# Fitting an antibody to the helices and loops of an ester cyclase

A surface that mixes greasy side chains with exposed backbone poses a chemical problem. Its carbon-rich parts can be covered by nonpolar groups, but any polar atom buried along the way gives up water and needs a new partner. The ester cyclase of Nonomuraea roseoviolacea offered such a site to an antibody Fv, with phenylalanines and methionines on helices beside a loop rich in proline and glycine.

Target sequence: MLEMQKDVIRRIVREVFEQGNVEVVDELLAEDFVDHSLQHARFFSTASDREGFKQMALMARNGLSGLKAELDLVVAEGDLVAARVLATGVHDGPLMGVPPTGKPVDLADFHYFRFKNGKVSEHWNQFNALEVMQQLGVVPQP

Starting antibody: VH: QVQLQQSGAELVKPGASVKISCKASGYTFTGNWMNWVKQRPGKGLEWIGQILPVFDIINYNGKFKGKATLTADKSSSTAYMQFSSLTSEDSAVYFCARLNQLLSNALDYWGQGTTLTVSS VL: DIQMTQTTSSLSASLGDRVSISCRASQDIRKYLNWYQQKPDGTVKLLIHYSSTLQSGVPSRFSGSGFGTDYSLTITNLEQEDIATYFCQQSFNNPRTFGAGTKLEIK

A model of the two together, with the target as the first chain:
Amino acid sequence: MLEMQKDVIRRIVREVFEQGNVEVVDELLAEDFVDHSLQHARFFSTASDREGFKQMALMARNGLSGLKAELDLVVAEGDLVAARVLATGVHDGPLMGVPPTGKPVDLADFHYFRFKNGKVSEHWNQFNALEVMQQLGVVPQP
Amino acid sequence: QVQLQQSGAELVKPGASVKISCKASGYTFTGNWMNWVKQRPGKGLEWIGQILPVFDIINYNGKFKGKATLTADKSSSTAYMQFSSLTSEDSAVYFCARLNQLLSNALDYWGQGTTLTVSS
Amino acid sequence: DIQMTQTTSSLSASLGDRVSISCRASQDIRKYLNWYQQKPDGTVKLLIHYSSTLQSGVPSRFSGSGFGTDYSLTITNLEQEDIATYFCQQSFNNPRTFGAGTKLEIK
């Protein structure tokens, strides 16, 4: 159970985010998938379905070159899996409304995934958008 | 449903100040860049600048820095653009437009425009 | 600043025709090129973003293409409602810049 859930998450990280194979979303996420991520709705204005998830992946890939994502912490209880992803890349395309700066981006990306029938049925995501803006030089460091 | 409602036309004298408003609805105002664009008759479109209300980040086109001032009221979901020391060259239609980060930073919704006439 | 050039200031065409509007950037903008339609009443809407991606609700007779510095908007099966001015705009770098526009008239 947990190893299968981890393998699904590893495939999302590698195939969808690092490789840009967004078609895999239709294989790994349930047809009735819901993204509860407040940041996605409020800051990015994405839809809460599988298409919204694909849009988020494509935005990251289009804005960052050399995108690497490491799944470093995973814990599970029942059908809910919490994961920490460490992501790095270079800001060489438009990202978060900011023109390319050439600066490195380095962030911790936190996720909860709920599984139903071997697929991801629900998702919660948070990353520190202010810290990213600081790395891009758009917001002064404290 | 995204809507951007701008304040009405302004007729002002040279040297005056004016403040144009853009009220947003149907989306999370604070998390999205609001842009301002100038269009003079027979001239193209000129980008004035943008504001991201959640972080109060403002980027100006250098041509408008010191001329235009962008602000936002998060509680009313309203963006403002203020001009000072108006001249006849400031006579134009001014648009607010939302930047969509997921549409390659395109301006996906535009206000109806506000006509500013500076005349002696 | 990145200059955006639309060399054709106006076009006249017949209903049902196919037209193309060109837009050139002064440097590589990596497909961060958007197309807008301004109707005669002054209203502006997004047609295409990222060179070729059609905005939701825009008829499929509109299409975009291009990369690097050279981009185009194509309209097929022209309809009366397509009377408008069309602007390209780069979103790759600040300041954001627009082409001078191409006015489409139908005779």

Nothing was measured in a lab: the structures were predicted by computer, and each effect was judged from those predictions. Every trial was made on, and compared with, the best design so far, called the baseline. Residues are numbered sequentially along each chain, without a standard antibody scheme.

## The CDR-H1 edge and CDR-L3

The first trial made the heavy-chain edit T28→S in CDR-H1, where the threonine lay against target R42. Predicted binding was unchanged, and the baseline stayed. The serine still touched R42 and added a hydrogen bond to its backbone, while heavy-chain I57 picked up target M133. Neither addition brought a discernible benefit, so a new contact need not mean a better design.

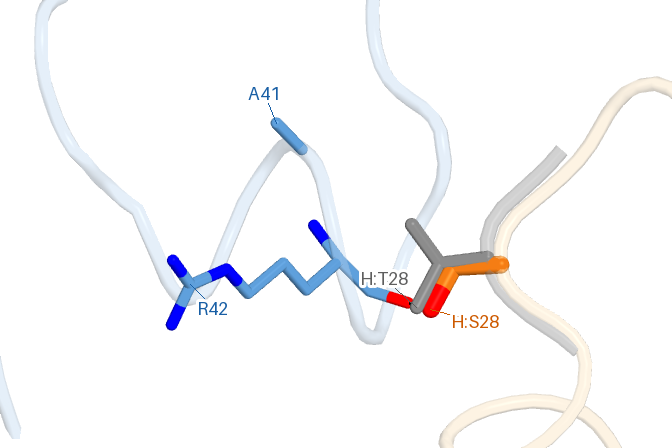
Heavy-chain T28→S beside target A41 and R42, with the old side chain in gray, the new one in orange and target residues in blue. These views use one predicted model apiece and draw its polar contacts as dashes; only those that persist from model to model count as bonds in the text.

Light-chain R96→L replaced a CDR-L3 arginine that donated a hydrogen bond to the backbone of target G97. The edit was predicted to strengthen binding and entered the baseline. The leucine made no lasting contact with the target, so new packing across the interface did not explain the gain. Possibly a long, charged side chain cost more to hold beside this largely nonpolar loop than its hydrogen bond repaid.

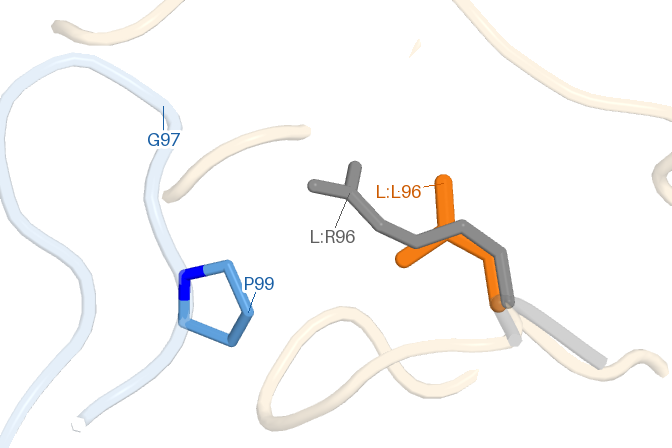
Light-chain R96→L near target G97 and P99.

Next came light-chain N93→D, at a position that only grazed target P99. Predicted binding stayed level, and the edit was dropped. Aspartate brushed P99 just as lightly. It is close to asparagine in shape, and its negative charge probably remained in water at the rim of the site.

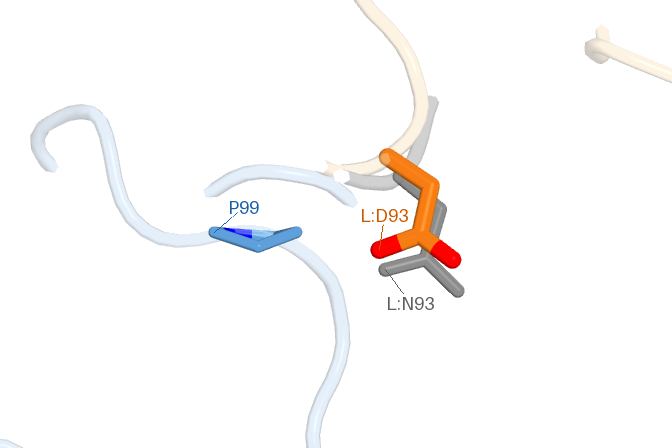
Light-chain N93→D near target P99.

Light-chain F92→Y added a hydroxyl to a ring that rested on target P94 and P100. This was predicted to weaken binding, so phenylalanine stayed. The tyrosine touched the same prolines, and heavy-chain Q101 even gained a hydrogen bond to the backbone of target M96. A hydroxyl without a partner might have been a burden here, but the contacts showed no clear cause.

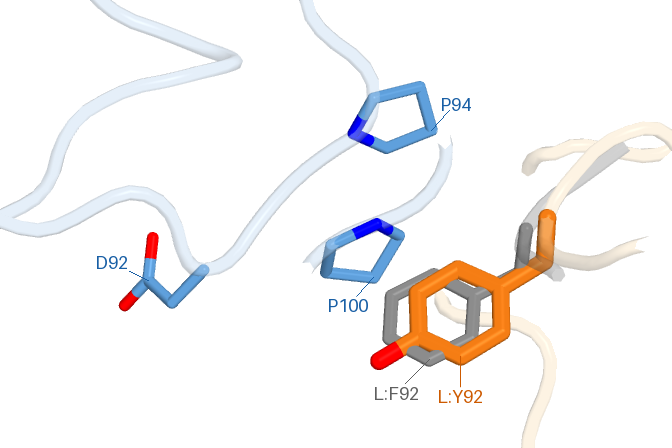
Light-chain F92→Y with target D92, P94 and P100.

Light-chain N94→S shortened a side chain that lay against target P99. Predicted binding was reduced, and the edit was discarded. The serine hardly reached P99, and other contacts shifted as well. Light-chain F92 lost target P94, and heavy-chain L102 lost target F44 and M56. In exchange, heavy-chain I57 met target M133, while heavy-chain N105 met target P94 and hydrogen-bonded to the backbone of G97. The bulk of light-chain residue 94 may have helped to seat the antibody on the loop.

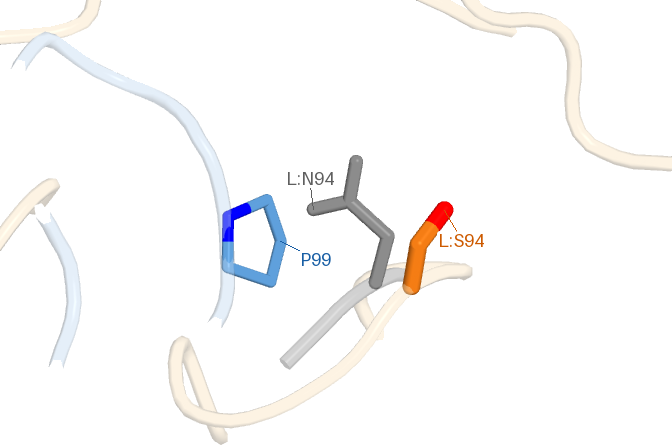
Light-chain N94→S beside target P99.

## Around target N62 and the proline loop

In CDR-L2, light-chain Y50→Q exchanged a ring that made only glancing contact with target N62. The edit had no appreciable effect on predicted binding and was not kept. Glutamine found no stable partner on the target, which suggested that this position contributed little with either residue.

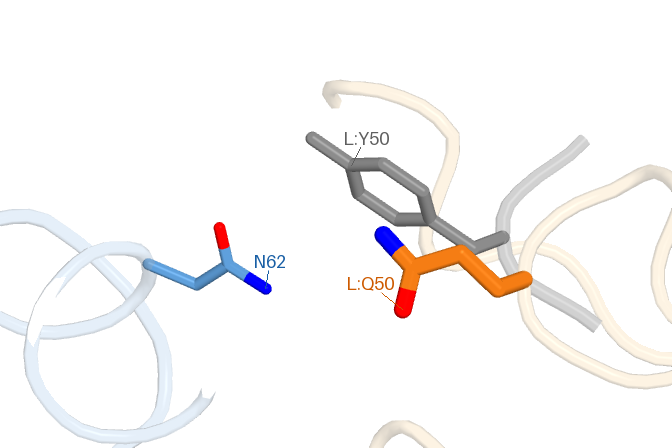
Light-chain Y50→Q near target N62.

Light-chain Y32→H altered a CDR-L1 tyrosine with two roles: it leaned on target P94 and hydrogen-bonded to the backbone of target N62. The predictions showed weaker binding, and the baseline kept its tyrosine. Histidine held on to P94 but lacked the hydrogen bond, and heavy-chain L102 lost touch with target Q55. Either the missing bond or the smaller, more polar ring could have been responsible.

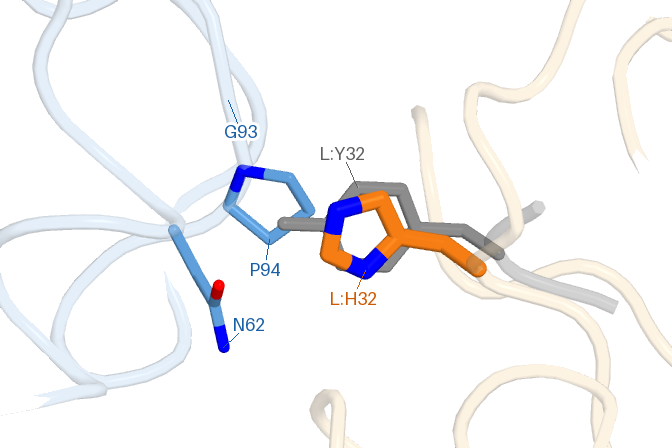
Light-chain Y32→H with target N62, G93 and P94.

Light-chain Y32→F removed only the hydroxyl from that same tyrosine, with its links to target N62 and P94. Predicted binding was unchanged, so the baseline stood. Phenylalanine also kept P94 and gave up the hydrogen bond, which made that bond an unlikely explanation for the histidine result. Taken together, the two trials pointed to the six-membered carbon ring, a good match for the nonpolar face of a proline, as the part that mattered.

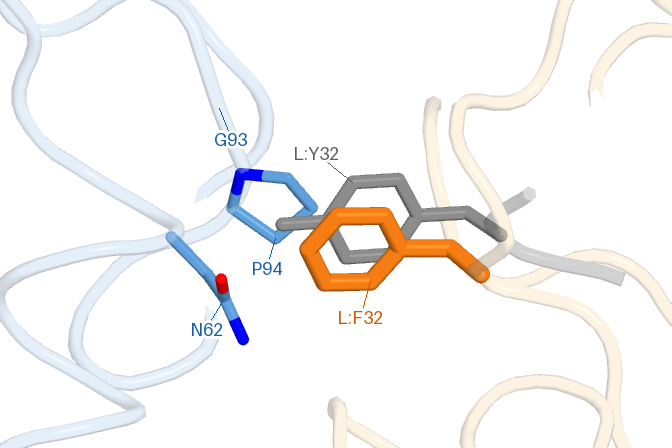
Light-chain Y32→F with target N62, G93 and P94.

With light-chain N94→I, the asparagine against target P99 gave way to a branched hydrocarbon. Binding was predicted to be about the same, and asparagine remained. Isoleucine preserved the contact with P99 that serine had mostly lost. The position therefore seemed to need enough size to reach the proline, whether the side chain was polar or not.

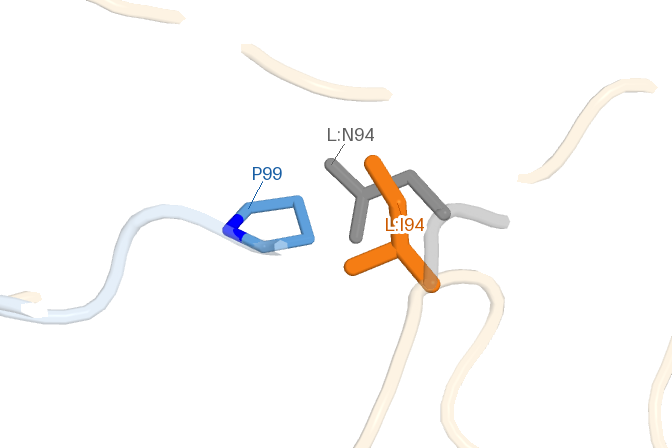
Light-chain N94→I beside target P99.

The next trial combined heavy-chain Y27→F + light-chain F92→Y. The heavy-chain tyrosine had skimmed target S45, and the light-chain phenylalanine had covered target P94 and P100. Together the edits left predicted binding unchanged, and neither was carried forward. Both new rings kept the old contacts, and heavy-chain L52 came against target F43. Because F92→Y alone had been unfavorable, Y27→F may have offset it, but that edit was never tried separately and the contacts did not settle the question.

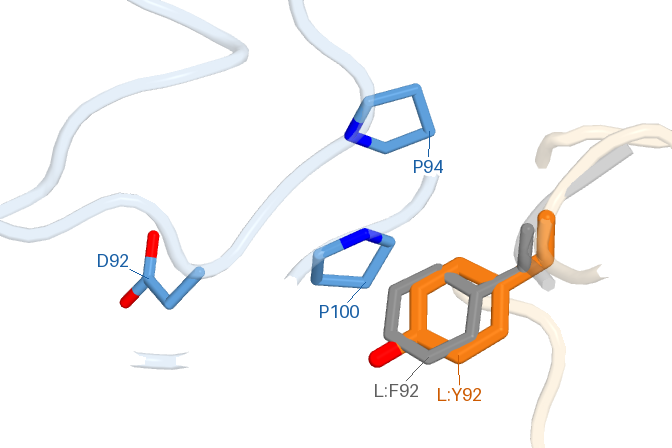
Light-chain F92→Y, part of the paired trial, with target D92, P94 and P100.

## The heavy chain across target F43 and M96

Heavy-chain W33→Y changed a CDR-H1 tryptophan that lay over target G97 and hydrogen-bonded to the backbone of target M96. Predicted binding improved, and the tyrosine joined light-chain L96 in the baseline. It made the same contacts, with a hydroxyl available to replace the indole NH as donor. The contacts alone did not account for the gain. Perhaps the smaller ring sat more comfortably against the loop, or allowed better hydrogen-bond geometry.

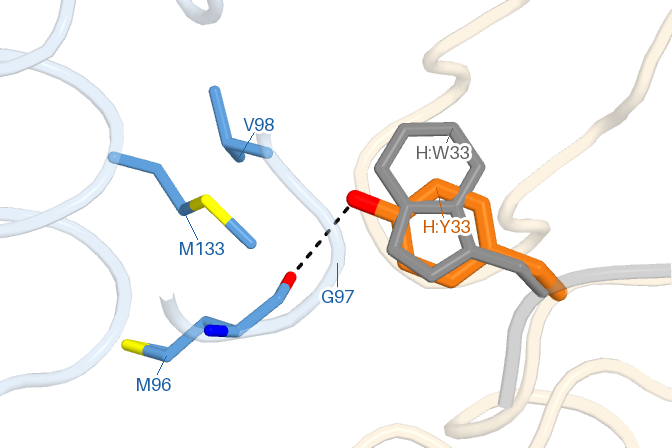
Heavy-chain W33→Y with target M96, G97, V98 and M133.

Heavy-chain G31→Y + Q101→M altered CDR-H1 and CDR-H3 at once. The glycine had scarcely reached target R42 and F43. The glutamine had hydrogen-bonded to the backbone of F43 and pressed against target F44 and M96. The pair was predicted to strengthen binding, and both edits passed into the baseline.

The new tyrosine lay against R42 and F43, while the methionine nestled among F43, F44 and M96. The glutamine's hydrogen bond disappeared, as did one between heavy-chain N32 and target S45. Fuller coverage of the hydrophobic patch probably outweighed those losses, since an aromatic ring and a flexible thioether both suit phenylalanine neighbors. With no trial separating the edits, neither could be credited individually.

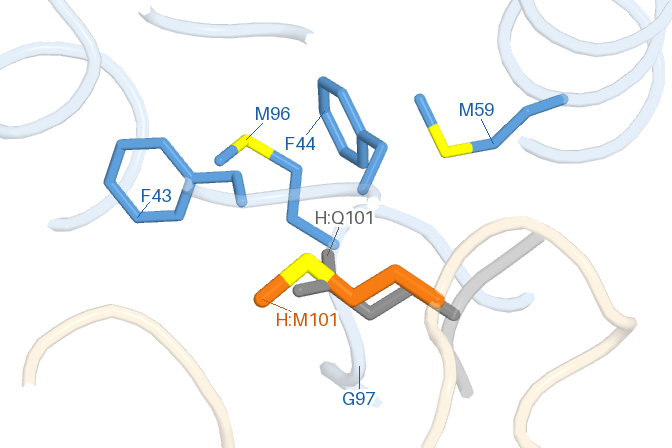
Heavy-chain Q101→M, part of the paired trial, with target F43, F44, M59, M96 and G97.

Heavy-chain N32→H replaced an asparagine that by then hydrogen-bonded to the backbone of target R42. Predicted binding held steady, and the edit was set aside. Histidine bonded to target S45 instead, apparently trading one polar contact for another of similar worth.

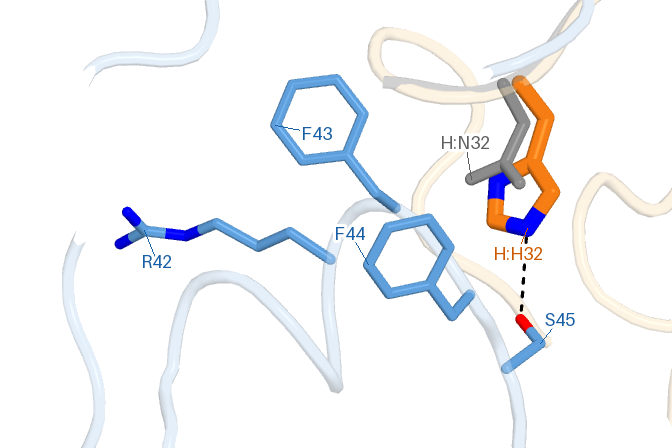
Heavy-chain N32→H with target R42, F43, F44 and S45.

Heavy-chain T28→S was then tried on the updated baseline, where the threonine still rested on target R42. Again no change in binding was predicted, and threonine stayed. Serine touched R42, this time without the backbone hydrogen bond. In both settings, the threonine's methyl group seemed dispensable.

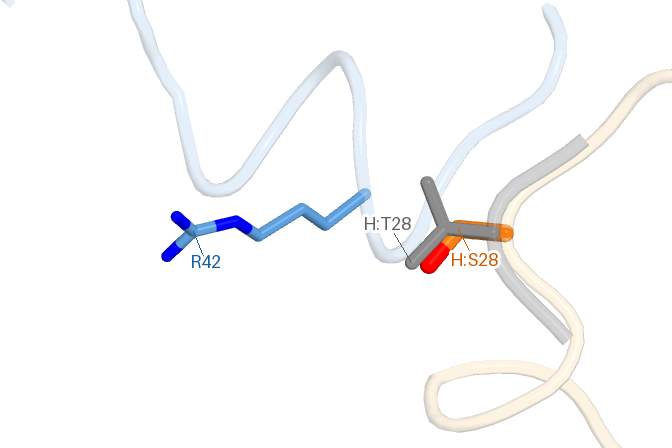
Heavy-chain T28→S beside target R42.

## The interface as a whole

The best design carried light-chain R96→L and heavy-chain G31→Y + W33→Y + Q101→M. Its predicted binding was greatly improved over the start, and its interface was modelled with confidence.

Final antibody: VH: QVQLQQSGAELVKPGASVKISCKASGYTFTYNYMNWVKQRPGKGLEWIGQILPVFDIINYNGKFKGKATLTADKSSSTAYMQFSSLTSEDSAVYFCARLNMLLSNALDYWGQGTTLTVSS VL: DIQMTQTTSSLSASLGDRVSISCRASQDIRKYLNWYQQKPDGTVKLLIHYSSTLQSGVPSRFSGSGFGTDYSLTITNLEQEDIATYFCQQSFNNPLTFGAGTKLEIK

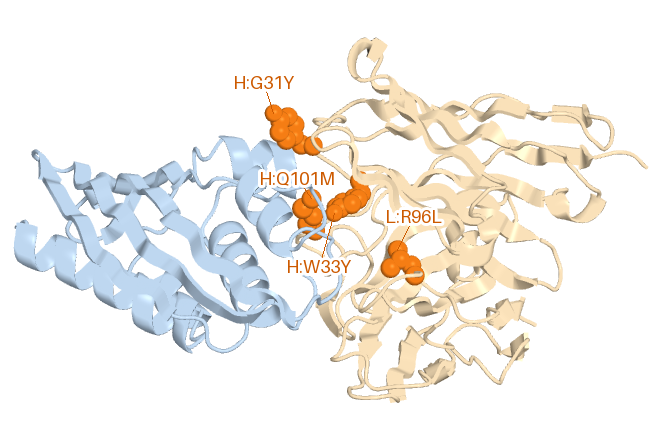
The final complex, with the target in pale blue, the antibody in pale orange and side chains that differ from the start as orange spheres.

Against this target, the predictions favored broad nonpolar coverage of the helices. Heavy-chain Y31 and M101, favored as a pair, covered target R42, F43, F44 and M96. Heavy-chain V54 and F55 also met F43, with F55 extending to target A129, L130, M133 and V139. Heavy-chain I57 covered target V138 and V139, and heavy-chain L102 spanned target F44, T46, Q55, M56 and M59. These hydrophobic residues at 54, 55, 57 and 102 were never edited, so their importance rested on the modelled contacts alone.

Along the proline loop, the predictions favored tyrosine over tryptophan at heavy-chain 33, still bonded to the backbone of target M96. In the light chain they favored tyrosine or phenylalanine at 32, phenylalanine at 92, a residue large enough to reach target P99 at 94, and uncharged leucine at 96. The light-chain choices to avoid were histidine at 32, serine at 94, arginine at 96 and, at least as a lone edit, tyrosine at 92. Heavy-chain 28 and 32 and light-chain 50 and 93 tolerated the substitutions tried. Overall, the predictions favored well-fitted rings and nonpolar side chains more consistently than extra hydrogen bonds.